Substitutions in a minibinder against a Brevibacillus CocE/NonD family hydrolase

The target was a CocE/NonD family hydrolase from Brevibacillus, possibly one domain of it.

Target sequence: MPFRLTDVLPQWTQPKSAGDGALTLAAPGNEPADAYLFDPLDAAPYLLDLSENENSVPENYREVEKRPDVLVYTSEPLQEDVAIAGEISAVLYAASSARDTDWLVRLSDVDEEGNSIRLSDGIICARYRHSFAEPKLLEPGQIERYEIRMGKIANVFEKGHRIRVCVTSGAENFSFPNPNTGTDLATETETVVARQHIYHDEQHPSHIRLPLLPKNR

Starting binder, the first baseline: MLRKAVYRQGDKLFKFEQDDDNTVKVTVYAADDDGKFTDDNRIIIEAKKVDGVATIEDVETAGDLNFEEILEDYDYVFMFFFTKMFKLR

Structure prediction before any mutation:
Amino acid sequence: MPFRLTDVLPQWTQPKSAGDGALTLAAPGNEPADAYLFDPLDAAPYLLDLSENENSVPENYREVEKRPDVLVYTSEPLQEDVAIAGEISAVLYAASSARDTDWLVRLSDVDEEGNSIRLSDGIICARYRHSFAEPKLLEPGQIERYEIRMGKIANVFEKGHRIRVCVTSGAENFSFPNPNTGTDLATETETVVARQHIYHDEQHPSHIRLPLLPKNR
Amino acid sequence: MLRKAVYRQGDKLFKFEQDDDNTVKVTVYAADDDGKFTDDNRIIIEAKKVDGVATIEDVETAGDLNFEEILEDYDYVFMFFFTKMFKLR
């Protein structure tokens, strides 16, 4: 069952990217895209422990989600437990000012205290959106449809929790944010800042696919 | 060590460790019943760049994980990181 990205614009008189998006089952209306700037030299952190002696990975993204380059889409508080089991994926309609870039989608469980606990991520490199065998650079400003696989999980979102999806382009601590140039990976030495647009209108219904388990019985 | 990356994919945790331009060690952990990633349930993969191609050279398994299933289910994860770390075309 798809959860759709949507924007709650009537509550804001100035453009804001952090914390104001919604995740809903309702079909989207005519909604403007959300925008952010991705600077490869100031990318959103990917929280991890790089120690050889540690296998745990920090999971609470609440502080990262305050960044202007992290778009956040959150459901209403759940009226009942929601169980998922299987493969998670996202369909993202996005445009970039760059010839190549990365898109990262994160699924989180938000507790009643507002802690945003990462469950899984998905990342795609735009030039390889169709296959790794046939890279194809972007046309700047042209909307593309991405299918982003996010792995397999079993999880229960508890009643009163919220389901959250984040969209960003940077993953500091990957040690290789996309430089946004579209040049050959082997010779790339420069970066550019990319202006990113995420669409969630009737023609471009970005969403996350969650493998819901039946409630009854 | 040249590069290191850690990447969460559902109930799997991938750790990529690159010692030089041509060698990447990958450790894939599966979460246990408590949601923890330990050395008791993981696969270690050694990959090398040979003639411009990423090649898996060695595989070591602990626990119940199956390498062929992991490779099939998560091929896109391996391709994303090998492409970037080996700087493939």
């Amino acid at each position: 069952m798809p959860f759709r990205l949507t924007d709650v614009l009537p509550q804001w008189t100035q453009p804001k990217s952090a914390g104001d998006g919604a995740l809903t089952l309702a079909a989207p209306g005519n909604e403007p895209a959300d925008a952010y700037l991705f600077d490869p030299l100031d990318a959103a952190p990917y929280l991890l422990d790089l120690s050889e002696n540690e296998n745990s990975v920090p999971e609470n993204y609440r502080e990262v989600e305050k960044r202007p380059d992290v778009l956040v889409y959150t459901s209403e508080p759940l009226q009942e437990d929601v169980a998922i089991a299987g493969e998670i994926s996202a369909v993202l309609y996005a445009a970039s000012s760059a010839r190549d870039t990365d898109w990262l989608v994160r699924l989180s469980d938000v507790d009643e205290e507002g802690n945003s606990i990462r469950l899984s991520d998905g990342i795609i490199c735009a030039r390889y959106r169709h296959s790794f065998a046939e890279p194809k650079l972007l046309e700047p400003g042209q909307i593309e449809r991405y299918e982003i696989r996010m792995g397999k999980i079993a999880n229960v979102f508890e009643k009163g929790h919220r389901i959250r999806v984040c969209v960003t382009s940077g993953a500091e601590n990957f040690s290789f944010p996309n430089p946004n140039t579209g040049t050959d990976l082997a010779t790339e030495t420069e970066t550019v800042v990319a202006r990113q647009h995420i669409y969630h209108d009737e023609q471009h219904p970005s969403h996350i696919r969650l493998p819901l388990l039946p409630k009854n019985r | 060590m040249l590069r290191k990356a850690v990447y969460r994919q559902g109930d799997k945790l991938f750790k990529f460790e690159q010692d030089d331009d041509n060698t990447v060690k990958v450790t894939v952990y599966a979460a246990d019943d408590d949601g923890k990633f330990t050395d008791d349930n993981r696969i270690i993969i050694e990959a090398k760049k040979v003639d411009g191609v990423a090649t898996i050279e060695d595989v070591e398994t602990a626990g119940d994980l199956n390498f062929e299933e992991i490779l099939e289910d998560y091929d896109y994860v391996f391709m994303f990181f090998f492409t970037k770390m080996f700087k493939l075309r």

Every structure and every change in binding described here was predicted by computer, not measured.

1. With methionine in place of Tyr29 and arginine in place of Phe80, the binder was predicted to bind much more weakly. Tyr29, on its third strand, had hydrogen-bonded to the target's Asn55, whereas methionine made no lasting contact. Phe80, on the helix, had rested against the target's Ile123 and Cys125. Arginine kept Ile123 and formed a salt bridge with the target's Asp102, but left Cys125. A charge may sit poorly on this largely nonpolar patch, though either substitution could have been responsible.

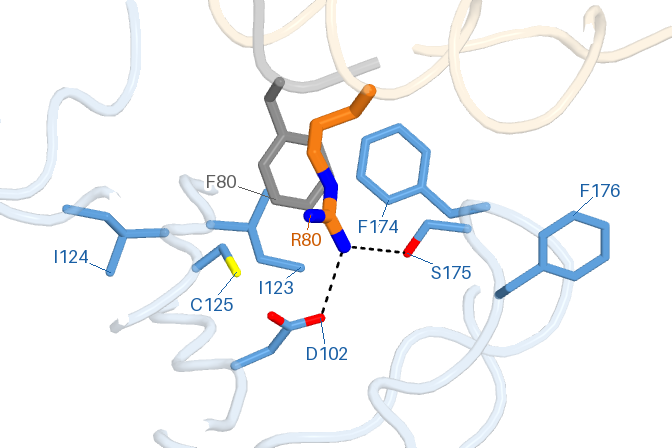
Arginine in place of Phe80 near the target's Asp102, Ile123 and Cys125, with the old side chain gray, the new one orange and target residues blue. Each close-up shows one of several predicted models, with close polar atoms joined by dashes; the text counts only contacts that most of the models share.

2. Leucine in place of Lys4, together with alanine in place of Asp73, also gave much weaker predicted binding. Lys4, on the first strand, had lain against the target's Leu50. Asp73, on the helix, had made a salt bridge with the target's Lys152 and a hydrogen bond from its backbone to the target's Arg149. Neither replacement held a contact, and the binder shifted position. Losing the charge pair was a plausible cause, but it was not tested alone.

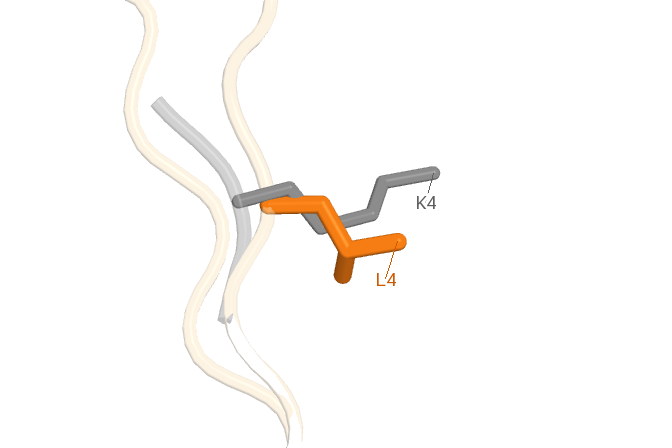
Leucine in place of Lys4, with the old binder laid onto the new pose and no target residue close enough to draw.

3. The variant with histidine in place of Lys84 was predicted to bind far more weakly. From the helix, lysine had run along the target's Cys125 and Phe176 and paired with its Asp102. Histidine touched the target's Phe176 and Asn178 but made no salt bridge. Being shorter and mostly neutral, it was probably a poor partner for the aspartate.

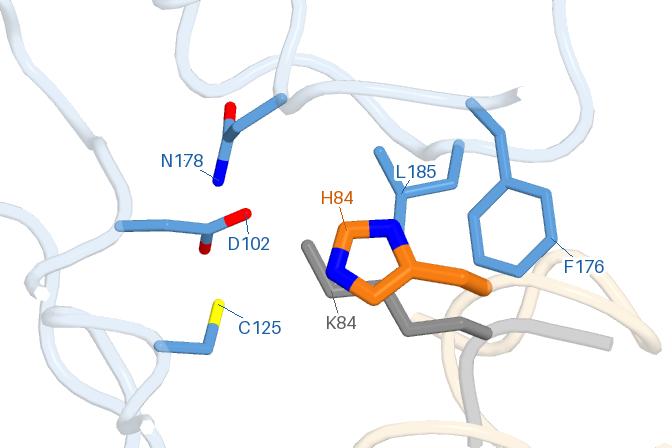
Histidine in place of Lys84, with the target's Asp102, Cys125, Phe176 and Asn178.

4. Glutamate in place of Gly10 and asparagine in place of Lys84 made a variant expected to bind much more weakly. Gly10, in the loop after the first strand, had hydrogen-bonded through its backbone to the target's Ser120. Glutamate instead lay against the target's Lys152 and Ile153, and the binder moved. Asn84 hydrogen-bonded to the backbone of the target's Phe176 but offered Asp102 no charge. That loss might have sufficed, although a side chain at position 10 could also have crowded the loop.

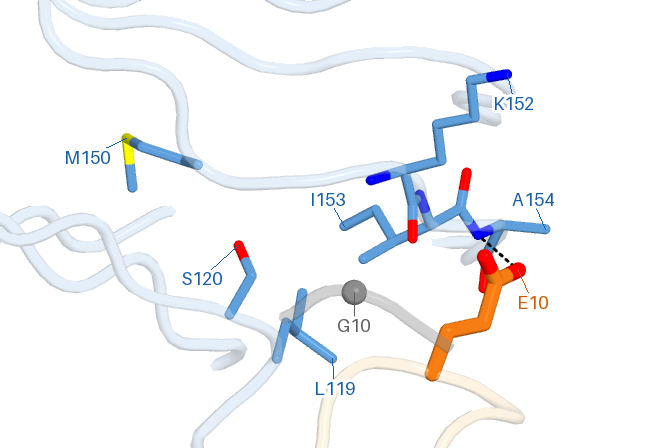
Glutamate in place of Gly10, with the target's Ser120, Lys152 and Ile153.

5. With phenylalanine in place of Tyr7 and tyrosine in place of Asp34, the variant was predicted to bind more tightly and became the baseline. Tyr7, on the first strand, had packed against the target's Asp121, Ile123 and Phe174 and hydrogen-bonded to the Ile123 backbone. Phenylalanine gave up that bond, kept the packing and added the target's Gly122, suggesting that the ring mattered more than the hydroxyl. Loop position 34 had no stable contact before or after, but a contribution from it could not be excluded.

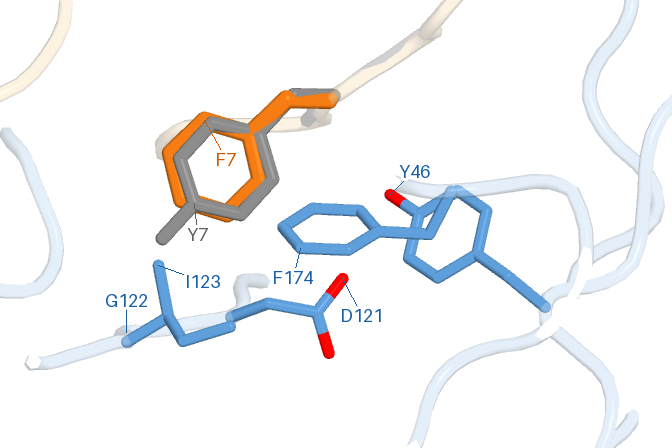
Phenylalanine in place of Tyr7, with the target's Asp121, Gly122, Ile123 and Phe174.

6. On this new baseline, histidine in place of Lys84 was predicted to bind more weakly. It touched only the target's Cys125, giving up both Phe176 and the salt bridge with Asp102. Losing that bridge in a second background strengthened the case for a positive charge here.

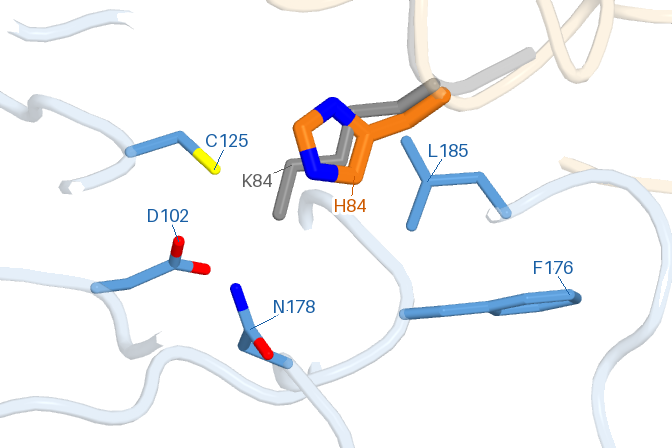
Histidine in place of Lys84, alongside the target's Asp102, Cys125 and Phe176.

7. Histidine in place of Tyr76 gave tighter predicted binding, and this variant became the baseline. The smaller ring still lay against the target's Arg149 from the helix, but lost tyrosine's hydrogen bond to the backbone of the target's Gly151. The binder's Gln9 and Gly10 gained hydrogen bonds to the target backbone at Arg149 and Met150, and its Tyr74 settled against Gly151, while its Asp75 lost a salt bridge with Arg149. Removing bulk may have let the neighbouring residues fit this target strand more closely.

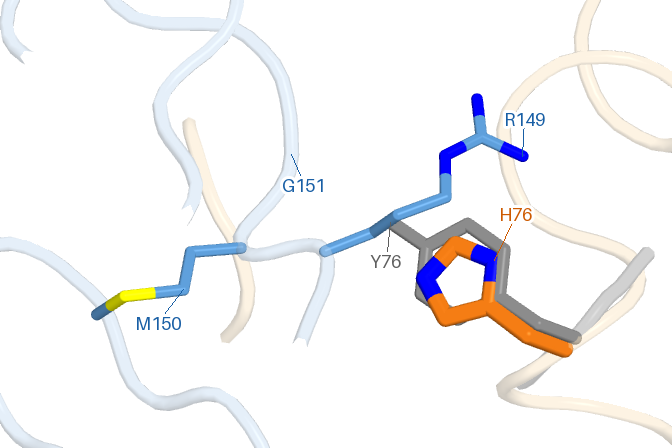
Histidine in place of Tyr76, with the target's Arg149, Met150 and Gly151.

8. Glutamate in place of Asp73 left predicted binding about the same, and the baseline stood. The longer acid preserved the salt bridge with the target's Lys152 and the hydrogen bond to its Arg149. The binder's His76 gained a hydrogen bond to Arg149, while its Tyr74 and Thr83 lost contacts. Either acid appeared to serve.

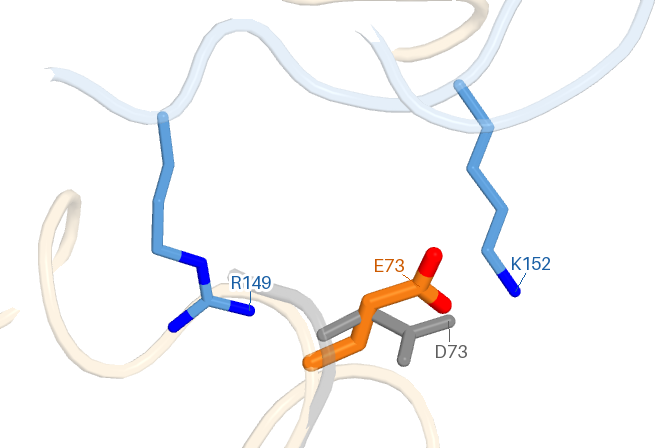
Glutamate in place of Asp73, with the target's Arg149 and Lys152.

9. A variant with lysine in place of Arg8 and proline in place of Phe37 was predicted to bind about as tightly as the baseline and was not kept. Arg8, on the first strand, had paired with the target's Glu59 while lying against the like-charged Arg118. Lysine lost both contacts, perhaps cancelling an attraction against a repulsion. It kept its backbone hydrogen bonds to the target's Tyr46 and Asp121 and added a bond to the target backbone at Leu119. Loop position 37 only grazed the target with either residue.

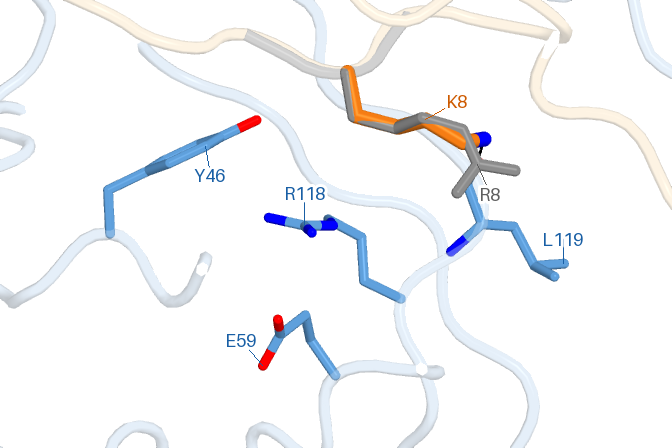
Lysine in place of Arg8, with the target's Tyr46, Glu59, Arg118 and Leu119.

10. Lysine in place of Arg8, on its own, again made no real difference to predicted binding and was set aside. This time lysine stayed beside the target's Arg118, still without a bridge to Glu59, so relief from repulsion could not explain both results. The backbone hydrogen bonds and the new bond to the target's Leu119 appeared in both variants and probably mattered more than the bridge.

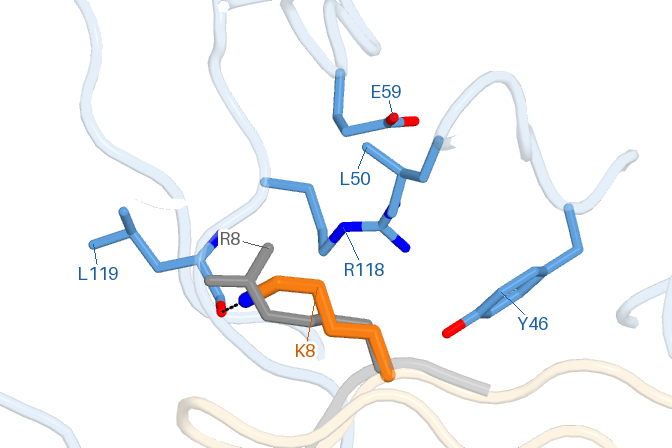
Lysine in place of Arg8, alongside the target's Tyr46, Leu50, Glu59, Arg118 and Leu119.

11. Predicted binding was essentially unchanged with alanine in place of Val6, so the baseline remained. Both residues, on the first strand, touched the target's Leu48, and a single methyl group seemed to be enough.

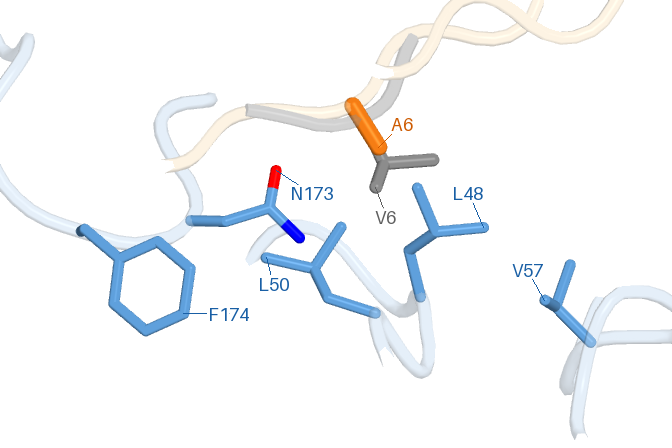
Alanine in place of Val6, with the target's Leu48, Leu50 and Val57.

12. With asparagine in place of Arg3 and glycine in place of Phe80, the binder was predicted to bind far more weakly. Arg3, on the first strand, had lain against the target's Phe176, and Phe80 had covered the target's Asp102, Ile123, Ile124 and Cys125. Neither new residue maintained any contact. Glycine removed a large nonpolar surface and may have loosened the helix, though the substitution at position 3 could have shared the blame.

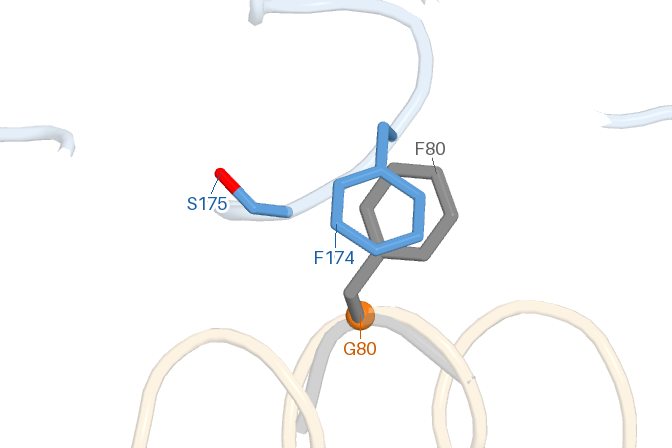
Glycine in place of Phe80 near the target's Phe174 and Ser175, with the old binder laid onto the new pose.

13. Glutamine in place of Asp39 was predicted to bind much like the baseline and was not carried forward. The aspartate, in a loop, had made no regular contact, and glutamine only brushed the target's Asn55. The binder's Tyr29 hydrogen-bonded to Asn55 and its Asp75 paired with the target's Arg149, with no evident benefit.

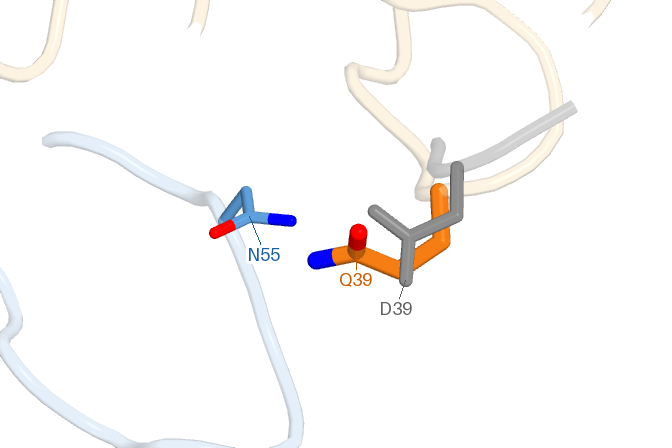
Glutamine in place of Asp39, with the target's Asn55.

14. Asparagine in place of Gln9 and arginine in place of Lys84 left predicted binding about level, and the baseline was retained. The shorter amide on the first strand still hydrogen-bonded to the target backbone at Asp121, Arg149 and Gly151. Arg84 traded packing against the target's Cys125 and Phe176 for a hydrogen bond to the Phe176 backbone. Unlike histidine and asparagine at that position, it kept the salt bridge with the target's Asp102, consistent with a need for a long, positive side chain.

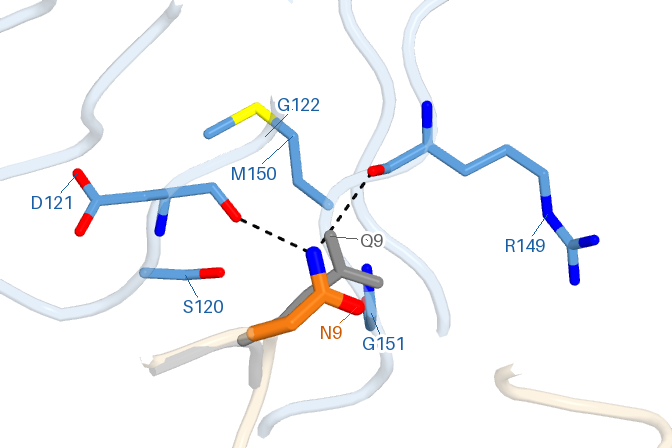
Asparagine in place of Gln9, with the target's Asp121, Arg149, Met150 and Gly151.

15. The variant with glutamate in place of both Phe80 and Arg89 was predicted to bind much more weakly. Glu80 hydrogen-bonded to the backbone of the target's Cys125, but left Ile123 and Ile124 and put a negative charge beside Asp102. At the binder's C-terminus, Glu89 lost arginine's salt bridge with the target's Asp184 and its hydrogen bond to the target's Tyr128. The binder's Phe7 also lost its packing on target residues 121 to 123. Either acid could have contributed.

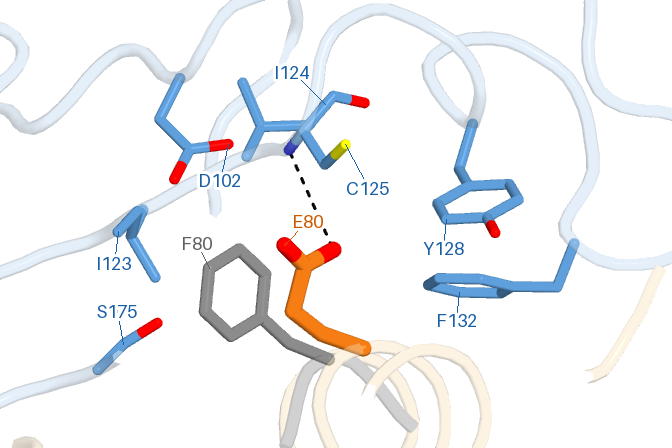
Glutamate in place of Phe80, with the target's Asp102, Ile123, Ile124, Cys125 and Phe132.

The best design came from variant 7 and was predicted to bind more tightly than the start, with a confidently modelled interface. It carried phenylalanine in place of Tyr7, tyrosine in place of Asp34 and histidine in place of Tyr76.

Final binder: MLRKAVFRQGDKLFKFEQDDDNTVKVTVYAADDYGKFTDDNRIIIEAKKVDGVATIEDVETAGDLNFEEILEDYDHVFMFFFTKMFKLR

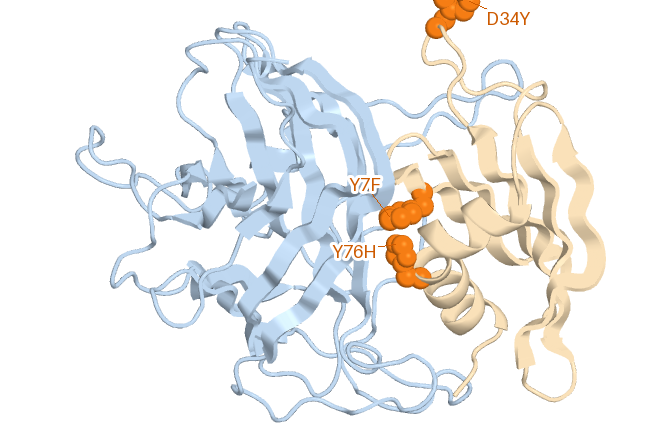
The whole final complex, with the target pale blue, the binder pale orange and the side chains that differ from the start as orange spheres.

The predictions favored a binder that gripped this target with its first strand, the following loop and its helix. On the strand, they favored phenylalanine at position 7 against the target's Gly122 and Ile123, and accepted arginine or lysine at 8 and either amide at 9, with hydrogen bonds to the target backbone preserved. On the helix, they favored histidine over tyrosine at 76, an acid at 73 facing the target's Lys152, phenylalanine at 80 over its Ile123 and Cys125, and lysine or arginine at 84 to reach its Asp102. Binder positions 6, 37 and 39 tolerated the changes tried.

The clearest thing to avoid was a short, neutral side chain at 84. The predictions also argued against a charged residue or glycine at 80, alanine at 73, and glutamate at 10 or 89, although each of these was seen only alongside another substitution.